# Designing a minibinder for a SUKH-4 immunity protein

The target was the SUKH-4 immunity protein of a toxin-antitoxin system from Cytophagales, possibly a single domain of it.

Target sequence: MISHIKSDKSSDQLIRELMDLNIEVGMVEFTDKEDLLRLPSSFEKIGNFELDILAIDIDSELVVMIDHDKPDFIMGKVAQNITQFVEALKLIEAFFEMSMEDDELYADEEAMRKVTSKSSSIAGDQDYLWFYDMMLGI

Starting binder sequence: SELRRAVAEFLRALRAGDLREAARVVREMRREVEESGREVYAIRRKYPREYARFVALKKVLRRRLAAQ

Computed backbone of the complex, before any changes:
């Protein structure tokens, strides 16, 4: 049976492409650096949110966040798939860039919530809002 | 409050276009946080907005310095 070669090639190529994006947005960093916590085989690590782990659930395509201290605890869903996650992060990154030139932007709760709501919508729906709010600290 | 001060100094340097001073502030704050070790997670919980902003602006600064 040769399923290992074909499956692993596709998955390995995707991970390399994600790492090549060099995404560093707020507390999110794309990295394949191994953590002390061993993930179940159905998860593919794509990066970190500070110490916590960001991974793709291979079966559902969902992007999830996993507690770095609790191996069986998924903290929640972050995005419907990796493509939508990357697109959502672009909005957060743009907000951070603008906030360097405009101090009042980061004090404007309405503007911040519009950004996180729009990012959550891009990520799939409002079930993901908790993550984008957390990225802005609201 | 040290985090608040560090963010204010960082933003002041960035607005003045002094990327070297901004980088210096980040390095000094990083050392102070590392020396406090146990306080990083508590700082994030106590000052979530300020912490999120500081981390984000630090990364923007790194990109701007790399582009020089």
């Amino acid at each position: 049976m040769i399923s290992h070669i074909k499956s692993d090639k596709s998955s390995d190529q995707l991970i390399r492409e994600l790492m090549d994006l060099n995404i560093e947005v707020g507390m999110v960093e794309f990295t394949d650096k191994e953590d002390l916590l061993r993930l179940p085989s159905s998860f593919e690590k794509i990066g970190n949110f500070e110490l916590d782990i960001l991974a793709i659930d291979i079966d559902s395509e969902l992007v999830v966040m996993i507690d770095h201290d609790k191996p069986d605890f998924i903290m929640g869903k972050v995005a419907q798939n990796i493509t939508q996650f990357v697109e959502a992060l672009k909005l957060i990154e743009a907000f951070f860039e603008m906030s360097m030139e405009d101090d009042e932007l980061y004090a404007d709760e309405e503007a911040m919530r519009k950004v996180t709501s729009k990012s959550s919508s891009i990520a799939g729906d409002q079930d993901y809002l908790w993550f984008y709010d957390m990225m802005l600290g609201i | 409050s040290e985090l608040r001060r560090a963010v204010a100094e960082f933003l002041r340097a960035l607005r003045a276009g002094d990327l070297r001073e901004a980088a210096r502030v980040v390095r000094e704050m990083r050392r102070e946080v590392e020396e406090s070790g146990r306080e990083v997670y508590a700082i994030r919980r106590k000052y979530p907005r300020e912490y999120a902003r500081f981390v984000a602006l630090k990364k923007v600064l790194r990109r701007r310095l790399a582009a020089q």

Every structure and binding outcome here comes from prediction, and nothing was measured.

## Helix 4 against the target's Phe96 and Met100

The first design changed the binder's Ala56 to Tyr, in helix 4, where alanine rested against the target's Phe96. It was expected to be a much stronger binder and became the running best. Tyrosine kept Phe96 and also reached the target's Glu24 and Met100, so its ring probably filled space that a methyl group had left empty. The gain came even though the binder's Arg63 lost a hydrogen bond and a salt bridge.

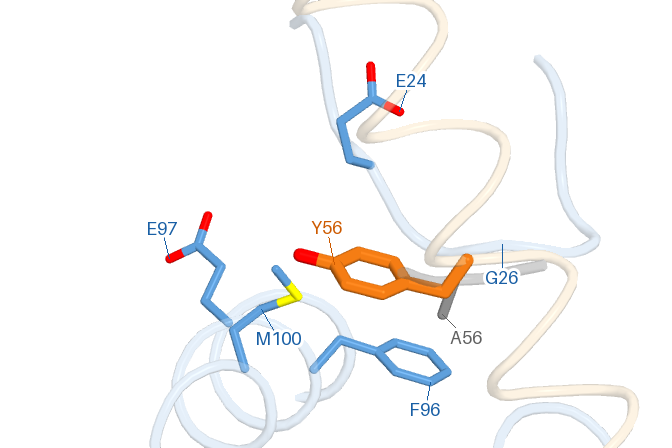
Ala56 to Tyr near Glu24, Phe96 and Met100, with the old side chain gray, the new one orange and the target's residues blue. In every panel, a dashed line is a polar contact in that particular model; the discussion ignores those that don't recur across predictions.

With Tyr56 carried forward, the next mutation was Val60 to Lys. Valine, one turn further along, only grazed the target's Met100. By the score, this design was inferior to the running best. Lysine lay against Met100 but formed no salt bridge, perhaps leaving a charge beside a nonpolar side chain with nothing to compensate.

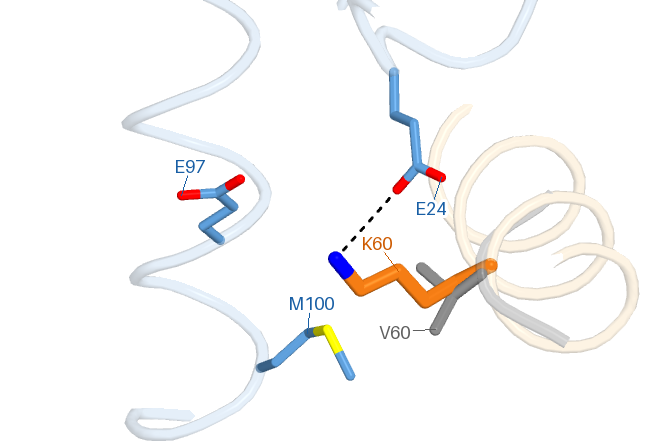
Val60 to Lys beside the target's Glu24, Glu97 and Met100.

Arg15 to Val, in helix 1, came together with Arg53 to Pro, in helix 4. Arg15 had bonded to the target's Asp103 and Met100 backbone, while Arg53 lay against Tyr106 and hydrogen-bonded to the Ser99 backbone. A much weaker binder was expected, and no reliable complex emerged. Proline inside a helix lacks the amide hydrogen that continues it, although the loss of Arg15 could also have mattered.

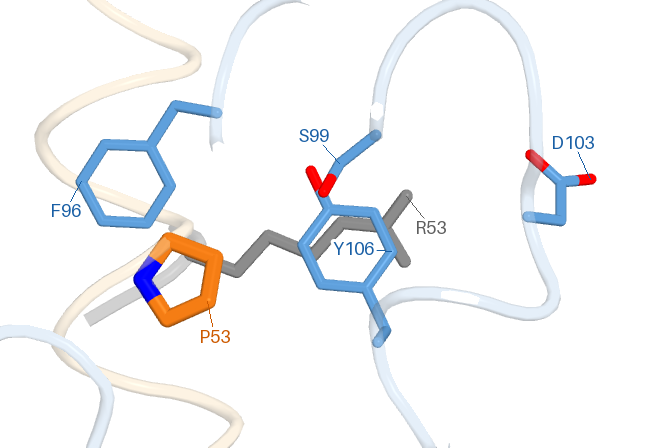
Arg53 to Pro with the target's Phe96, Ser99, Asp103 and Tyr106.

## Helices 3 and 4 along the target's loops

Another pair was Arg44 to His and Lys59 to Tyr. Arg44, in helix 3, brushed the target's Met27, Phe49 and Glu50, and Lys59 sat against Gly26, hydrogen-bonding to its backbone. The design was far inferior by the score, and its placement on the target was uncertain. Both mutations removed positive charge near acidic residues, but their effects could not be separated here.

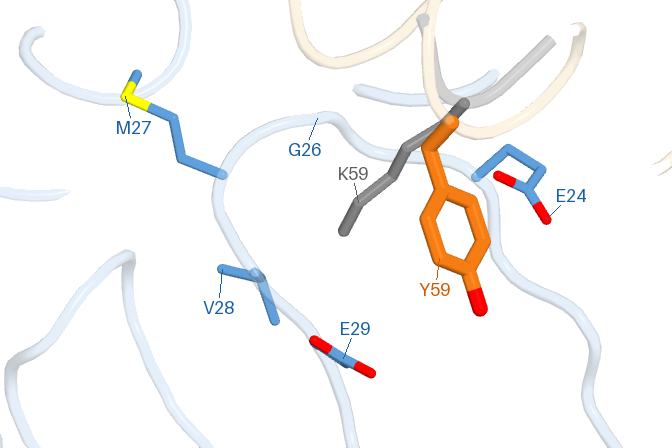
Lys59 to Tyr, laid onto the earlier design's pose, near the target's Glu24, Gly26 and Glu29.

Arg53 to Gly removed the side chain that met the target's Ser99 and Tyr106. This design was expected to bind much more weakly than the running best. There was no dependable model to inspect, but glycine offers nothing to cover Tyr106 and tends to loosen a helix.

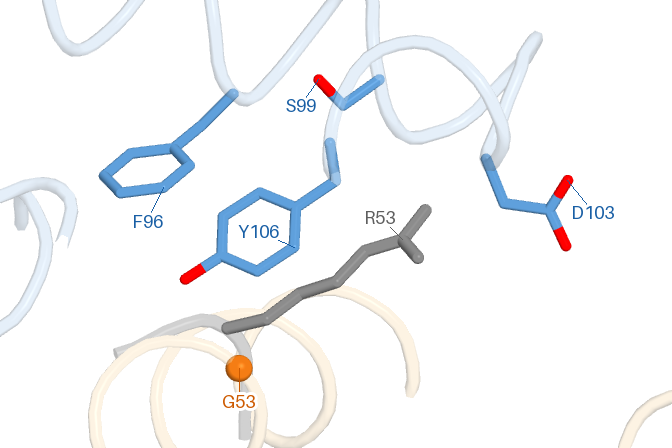
Arg53 to Gly opposite the target's Phe96, Ser99 and Tyr106.

Arg44 to Phe put an aromatic ring where arginine had lightly touched the target's Met27, Phe49 and Glu50. The score judged it inferior. The ring settled against Met27 and Met134, and the binder's Tyr41 gained hydrogen bonds to the target's backbone at Phe49, Leu51 and Asp52. These added contacts did not explain the decline.

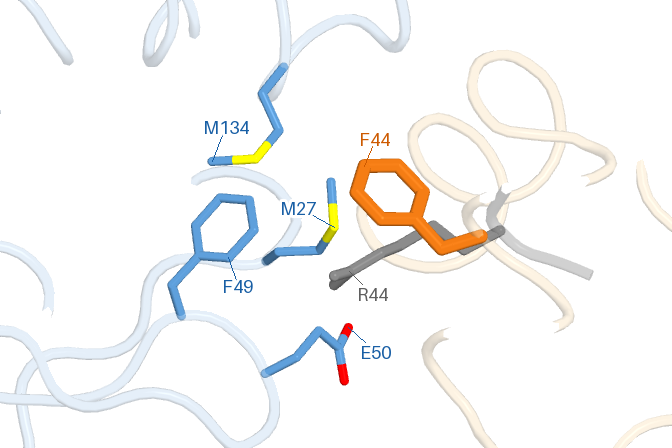
Arg44 to Phe among the target's Met27, Phe49, Glu50 and Met134.

Lys59 to Tyr was then made alone, replacing the side chain bonded to the target's Gly26 backbone. The expectation was a far weaker binder, without a trustworthy binding position. This mutation was therefore sufficient for a large loss, whatever His44 had contributed earlier. A rigid, neutral ring probably suited the loop, with its exposed carbonyls and nearby Glu24, less well than a flexible, positive chain.

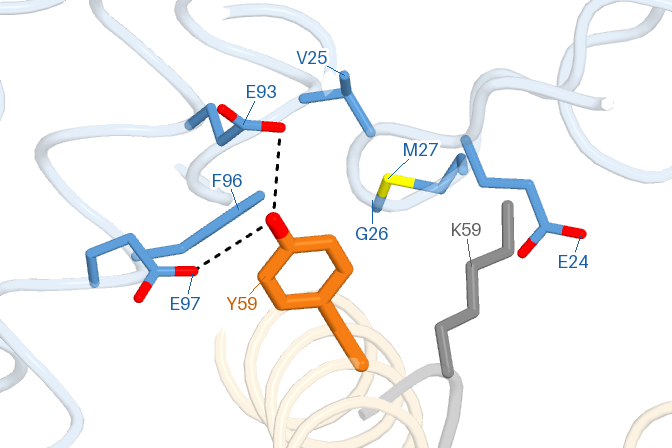
Lys59 to Tyr near the target's Glu24, Gly26, Met27 and Glu97.

At the start of helix 4, Pro48 to Thr altered a residue that rested on the target's Gly137. This design proved far inferior by the score, and the prediction could not place it with confidence. Proline is often favorable in a helix's first turn, where its ring restrains the backbone, so threonine may have cost both that shape and a close fit to Gly137.

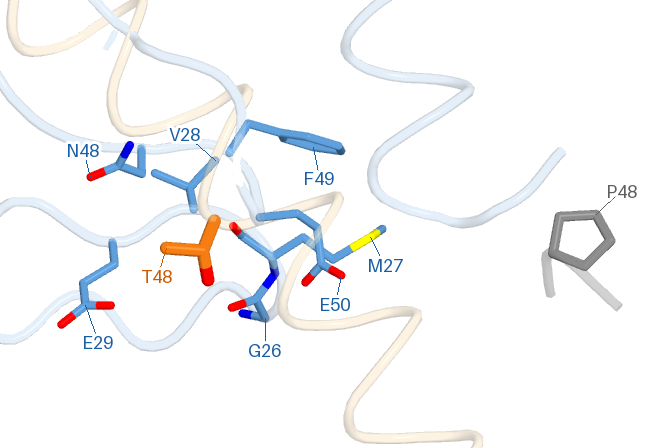
Pro48 to Thr, laid onto the earlier design's pose, with the target's Met27, Phe49 and Glu50.

## The middle of helix 4 and the edge by the target's Met27

Tyr56 to Ser was combined with Lys59 to Glu. Tyrosine had spanned the target's Glu24, Phe96 and Met100, and lysine had held Gly26. Much weaker binding was expected, with no convincing arrangement of the two chains. Serine would leave the tyrosine's space unfilled, and glutamate would bring negative charge to an acidic loop; either could have been responsible.

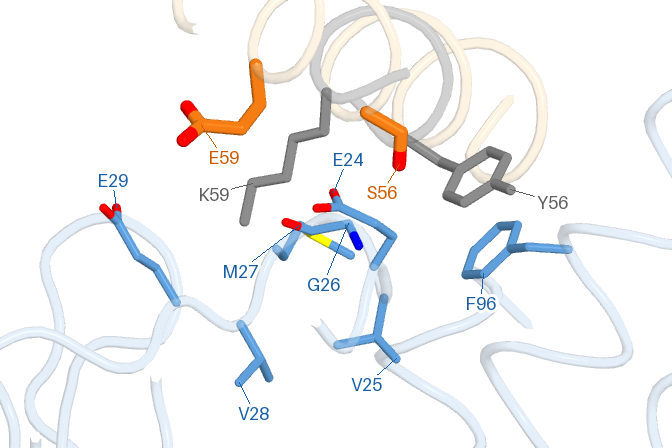
Tyr56 to Ser and Lys59 to Glu, laid onto the earlier design's pose, near the target's Glu24, Gly26 and Phe96.

The following design paired Arg53 to Pro with Leu57 to Val, at positions touching the target's Ser99 and Tyr106, and Met100, respectively. It was far inferior to the running best by the score and yielded no reliable complex. Proline was again a suspect, but valine is shorter than leucine and less suited to helices, so neither could take sole blame.

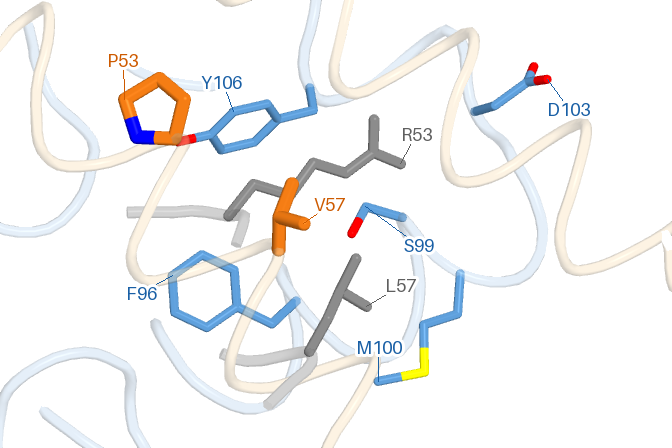
Arg53 to Pro and Leu57 to Val facing the target's Ser99, Met100 and Tyr106.

Arg44 to Tyr revisited the light contact with the target's Met27, Phe49 and Glu50. The score was about level, and the running best stayed in place. Tyrosine touched Met27, Met134 and Gly137 and hydrogen-bonded to the Met134 backbone, while the binder's Arg49 lost a backbone hydrogen bond to Gly137. The hydroxyl may explain why tyrosine was tolerated better than phenylalanine.

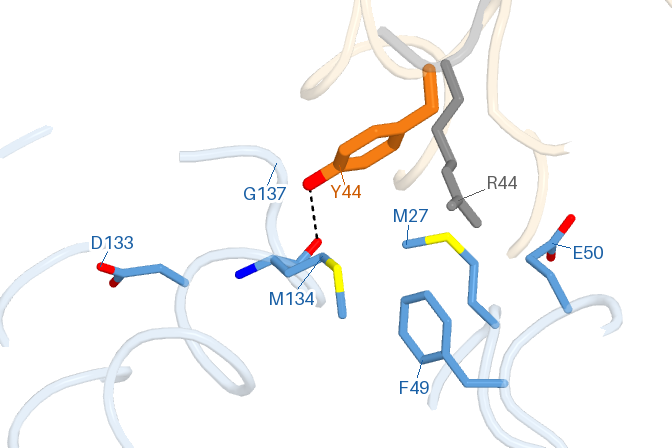
Arg44 to Tyr with the target's Met27, Glu50, Met134 and Gly137.

Tyr51 to Asn shortened a binder residue that lay against the target's Met27 and Glu50 and hydrogen-bonded to the latter. The result was expected to be a weaker binder. Asparagine only skimmed both residues and lost the hydrogen bond, suggesting that the position needed tyrosine's reach as well as a polar tip.

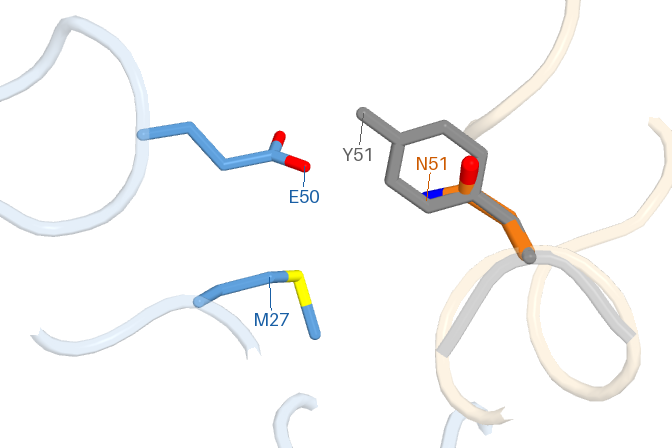
Tyr51 to Asn beside the target's Met27 and Glu50.

Tyr56 to Arg and Lys59 to Pro together replaced the ring on the target's Glu24, Phe96 and Met100 and the amine at Gly26. By the score the design was far inferior, and its binding position was unresolved. Arginine would put charge against a largely nonpolar patch, while proline could distort helix 4, and the two effects were not separable.

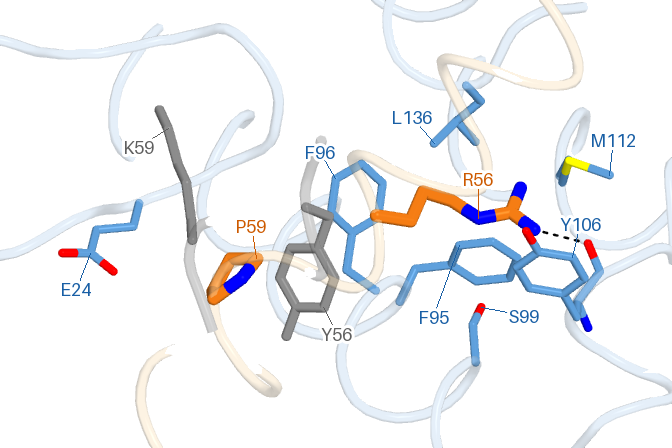
Tyr56 to Arg and Lys59 to Pro with the target's Glu24, Phe96 and Tyr106.

## Helix 4 from the target's C-terminus to its Gly26 loop

Arg49 to Lys was made alongside Arg53 to Met. Arg49 had touched the target's Tyr106 and Met112, with a salt bridge to Glu109 and a backbone hydrogen bond to Gly137; Arg53 had met Ser99 and Tyr106. This design was expected to be a much stronger binder, and it became the running best, carrying Lys49, Met53 and Tyr56 forward.

Lysine kept the Glu109 bridge and lay along Met112, Gly137 and Ile138. Methionine fitted against Phe96, Ser99 and Tyr106, and the binder's Val7 also reached Tyr106. A flexible, nonpolar chain plausibly suited those two aromatic rings better than arginine had, although neither mutation was tested alone.

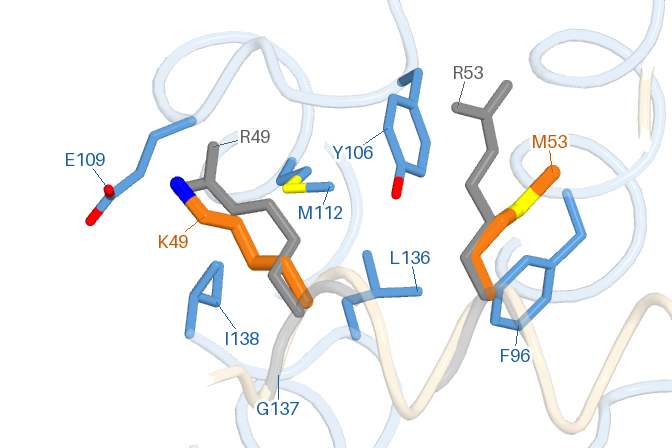
Arg49 to Lys and Arg53 to Met among the target's Phe96, Tyr106, Glu109, Met112 and Ile138.

On this background, Pro48 to Thr again replaced the ring resting on the target's Gly137. The design was far inferior by the score. Threonine made only faint contact with Gly137, and the binder's neighboring Lys49 lost Glu109 and Ile138, while its Arg45 gained a salt bridge to the target's Asp52. The pattern suggested that proline helped position this whole end of the helix.

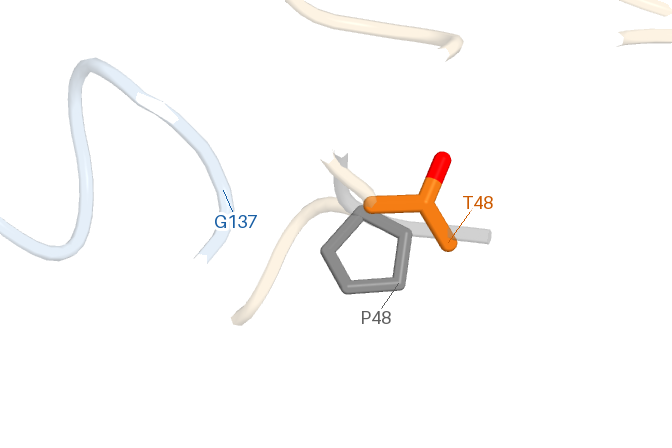
Pro48 to Thr next to the target's Gly137.

Met53 to Arg was coupled with Val60 to Lys. Methionine had covered the target's Phe96, Ser99 and Tyr106, and valine had touched Met100. A much weaker binder was expected. Arginine bonded to Ser99 and Asp103 but gave up Phe96, the binder's Val7 lost Tyr106, and Lys60 stayed against Met100. Lys60 alone had earlier caused a smaller decline, so this result hinted at the value of Met53 without isolating it.

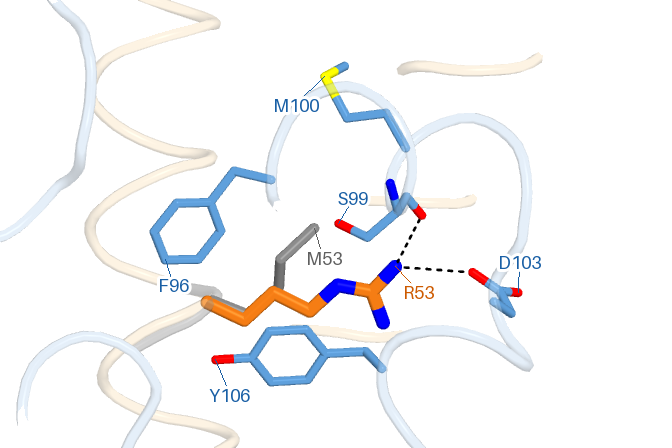
Met53 to Arg with the target's Phe96, Ser99, Asp103 and Tyr106.

Pro48 to Ala placed a smaller side chain at the contact with the target's Gly137. The score marked this design as far inferior, and no dependable complex was predicted. Since alanine is compact and favors helices, threonine's branching was unlikely to be the whole problem; the proline ring itself seemed to matter.

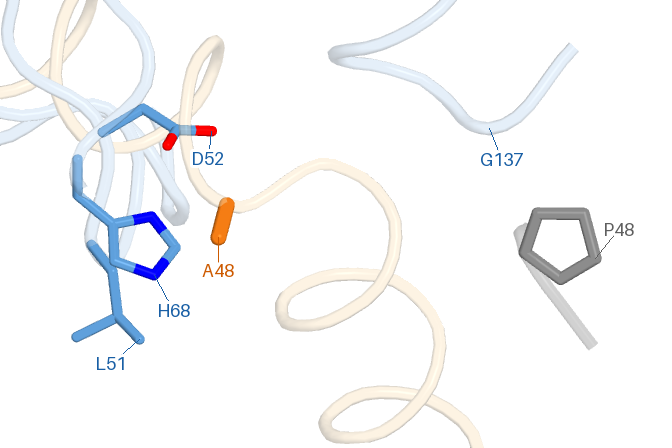
Pro48 to Ala, laid onto the earlier design's pose, with the target's Leu51, Asp52, His68 and Gly137.

Lys59 to Arg exchanged one positive residue for another, where lysine now touched the target's Glu24 and Gly26 and bonded to the Gly26 backbone. Binding was expected to be about the same, so Lys59 was retained. Arginine lost that hydrogen bond but formed salt bridges with Glu24 and Glu29. The trade suggested that a long, positive side chain mattered more than any particular bond.

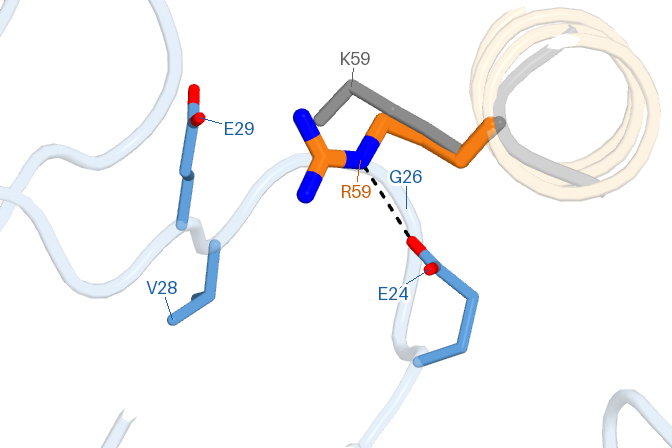
Lys59 to Arg near the target's Glu24, Gly26, Val28 and Glu29.

Pro48 to Thr was also paired with Lys49 to Arg. Proline had rested on the target's Gly137, and lysine had engaged Glu109, Met112, Gly137 and Ile138. The design was expected to be a far weaker binder and could not be placed reliably. Thr48 alone had already caused a large loss, so little could be concluded about Arg49.

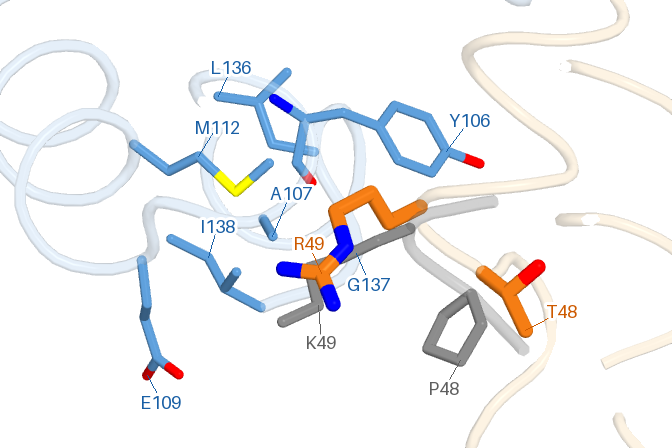
Pro48 to Thr and Lys49 to Arg near the target's Tyr106, Glu109, Met112 and Gly137.

## The whole interface

The best design overall carried Arg49 to Lys, Arg53 to Met and Ala56 to Tyr. It was far superior to the starting design by the score, and its interface was predicted with confidence.

Final binder sequence: SELRRAVAEFLRALRAGDLREAARVVREMRREVEESGREVYAIRRKYPKEYAMFVYLKKVLRRRLAAQ

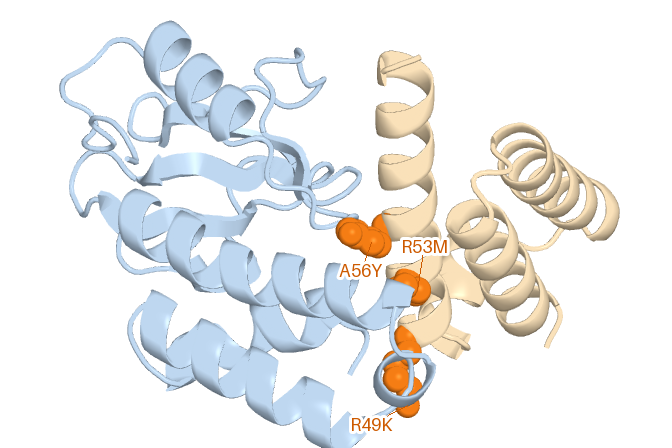
The final complex, with the target pale blue, the binder pale orange and the side chains that differ from the start as orange spheres.

The predictions favored a binder whose helix 4 covered the target's Phe96, Met100 and Tyr106 with large, uncharged side chains: tyrosine at 56 and, with less direct evidence, methionine at 53. The binder's Leu57 and Val60, together with Val7, Leu11 and Leu14 from helix 1, completed that nonpolar cover. Near the helix's start, the predictions favored Pro48 against the target's Gly137 and Tyr51 reaching Met27 and Glu50.

Around this core, the favored design set positive residues against the target's acidic rim: Lys or Arg at 59 by the Glu24 loop, Lys49 at Glu109 and Arg15 at Asp103, though the last two were never changed alone. The predictions argued against replacing Pro48, shortening Tyr51, or placing glycine at 53, tyrosine at 59 or lysine at 60, and every design with a proline in the middle of helix 4 fared badly. Aromatic rings at 44 added contacts but brought no predicted gain.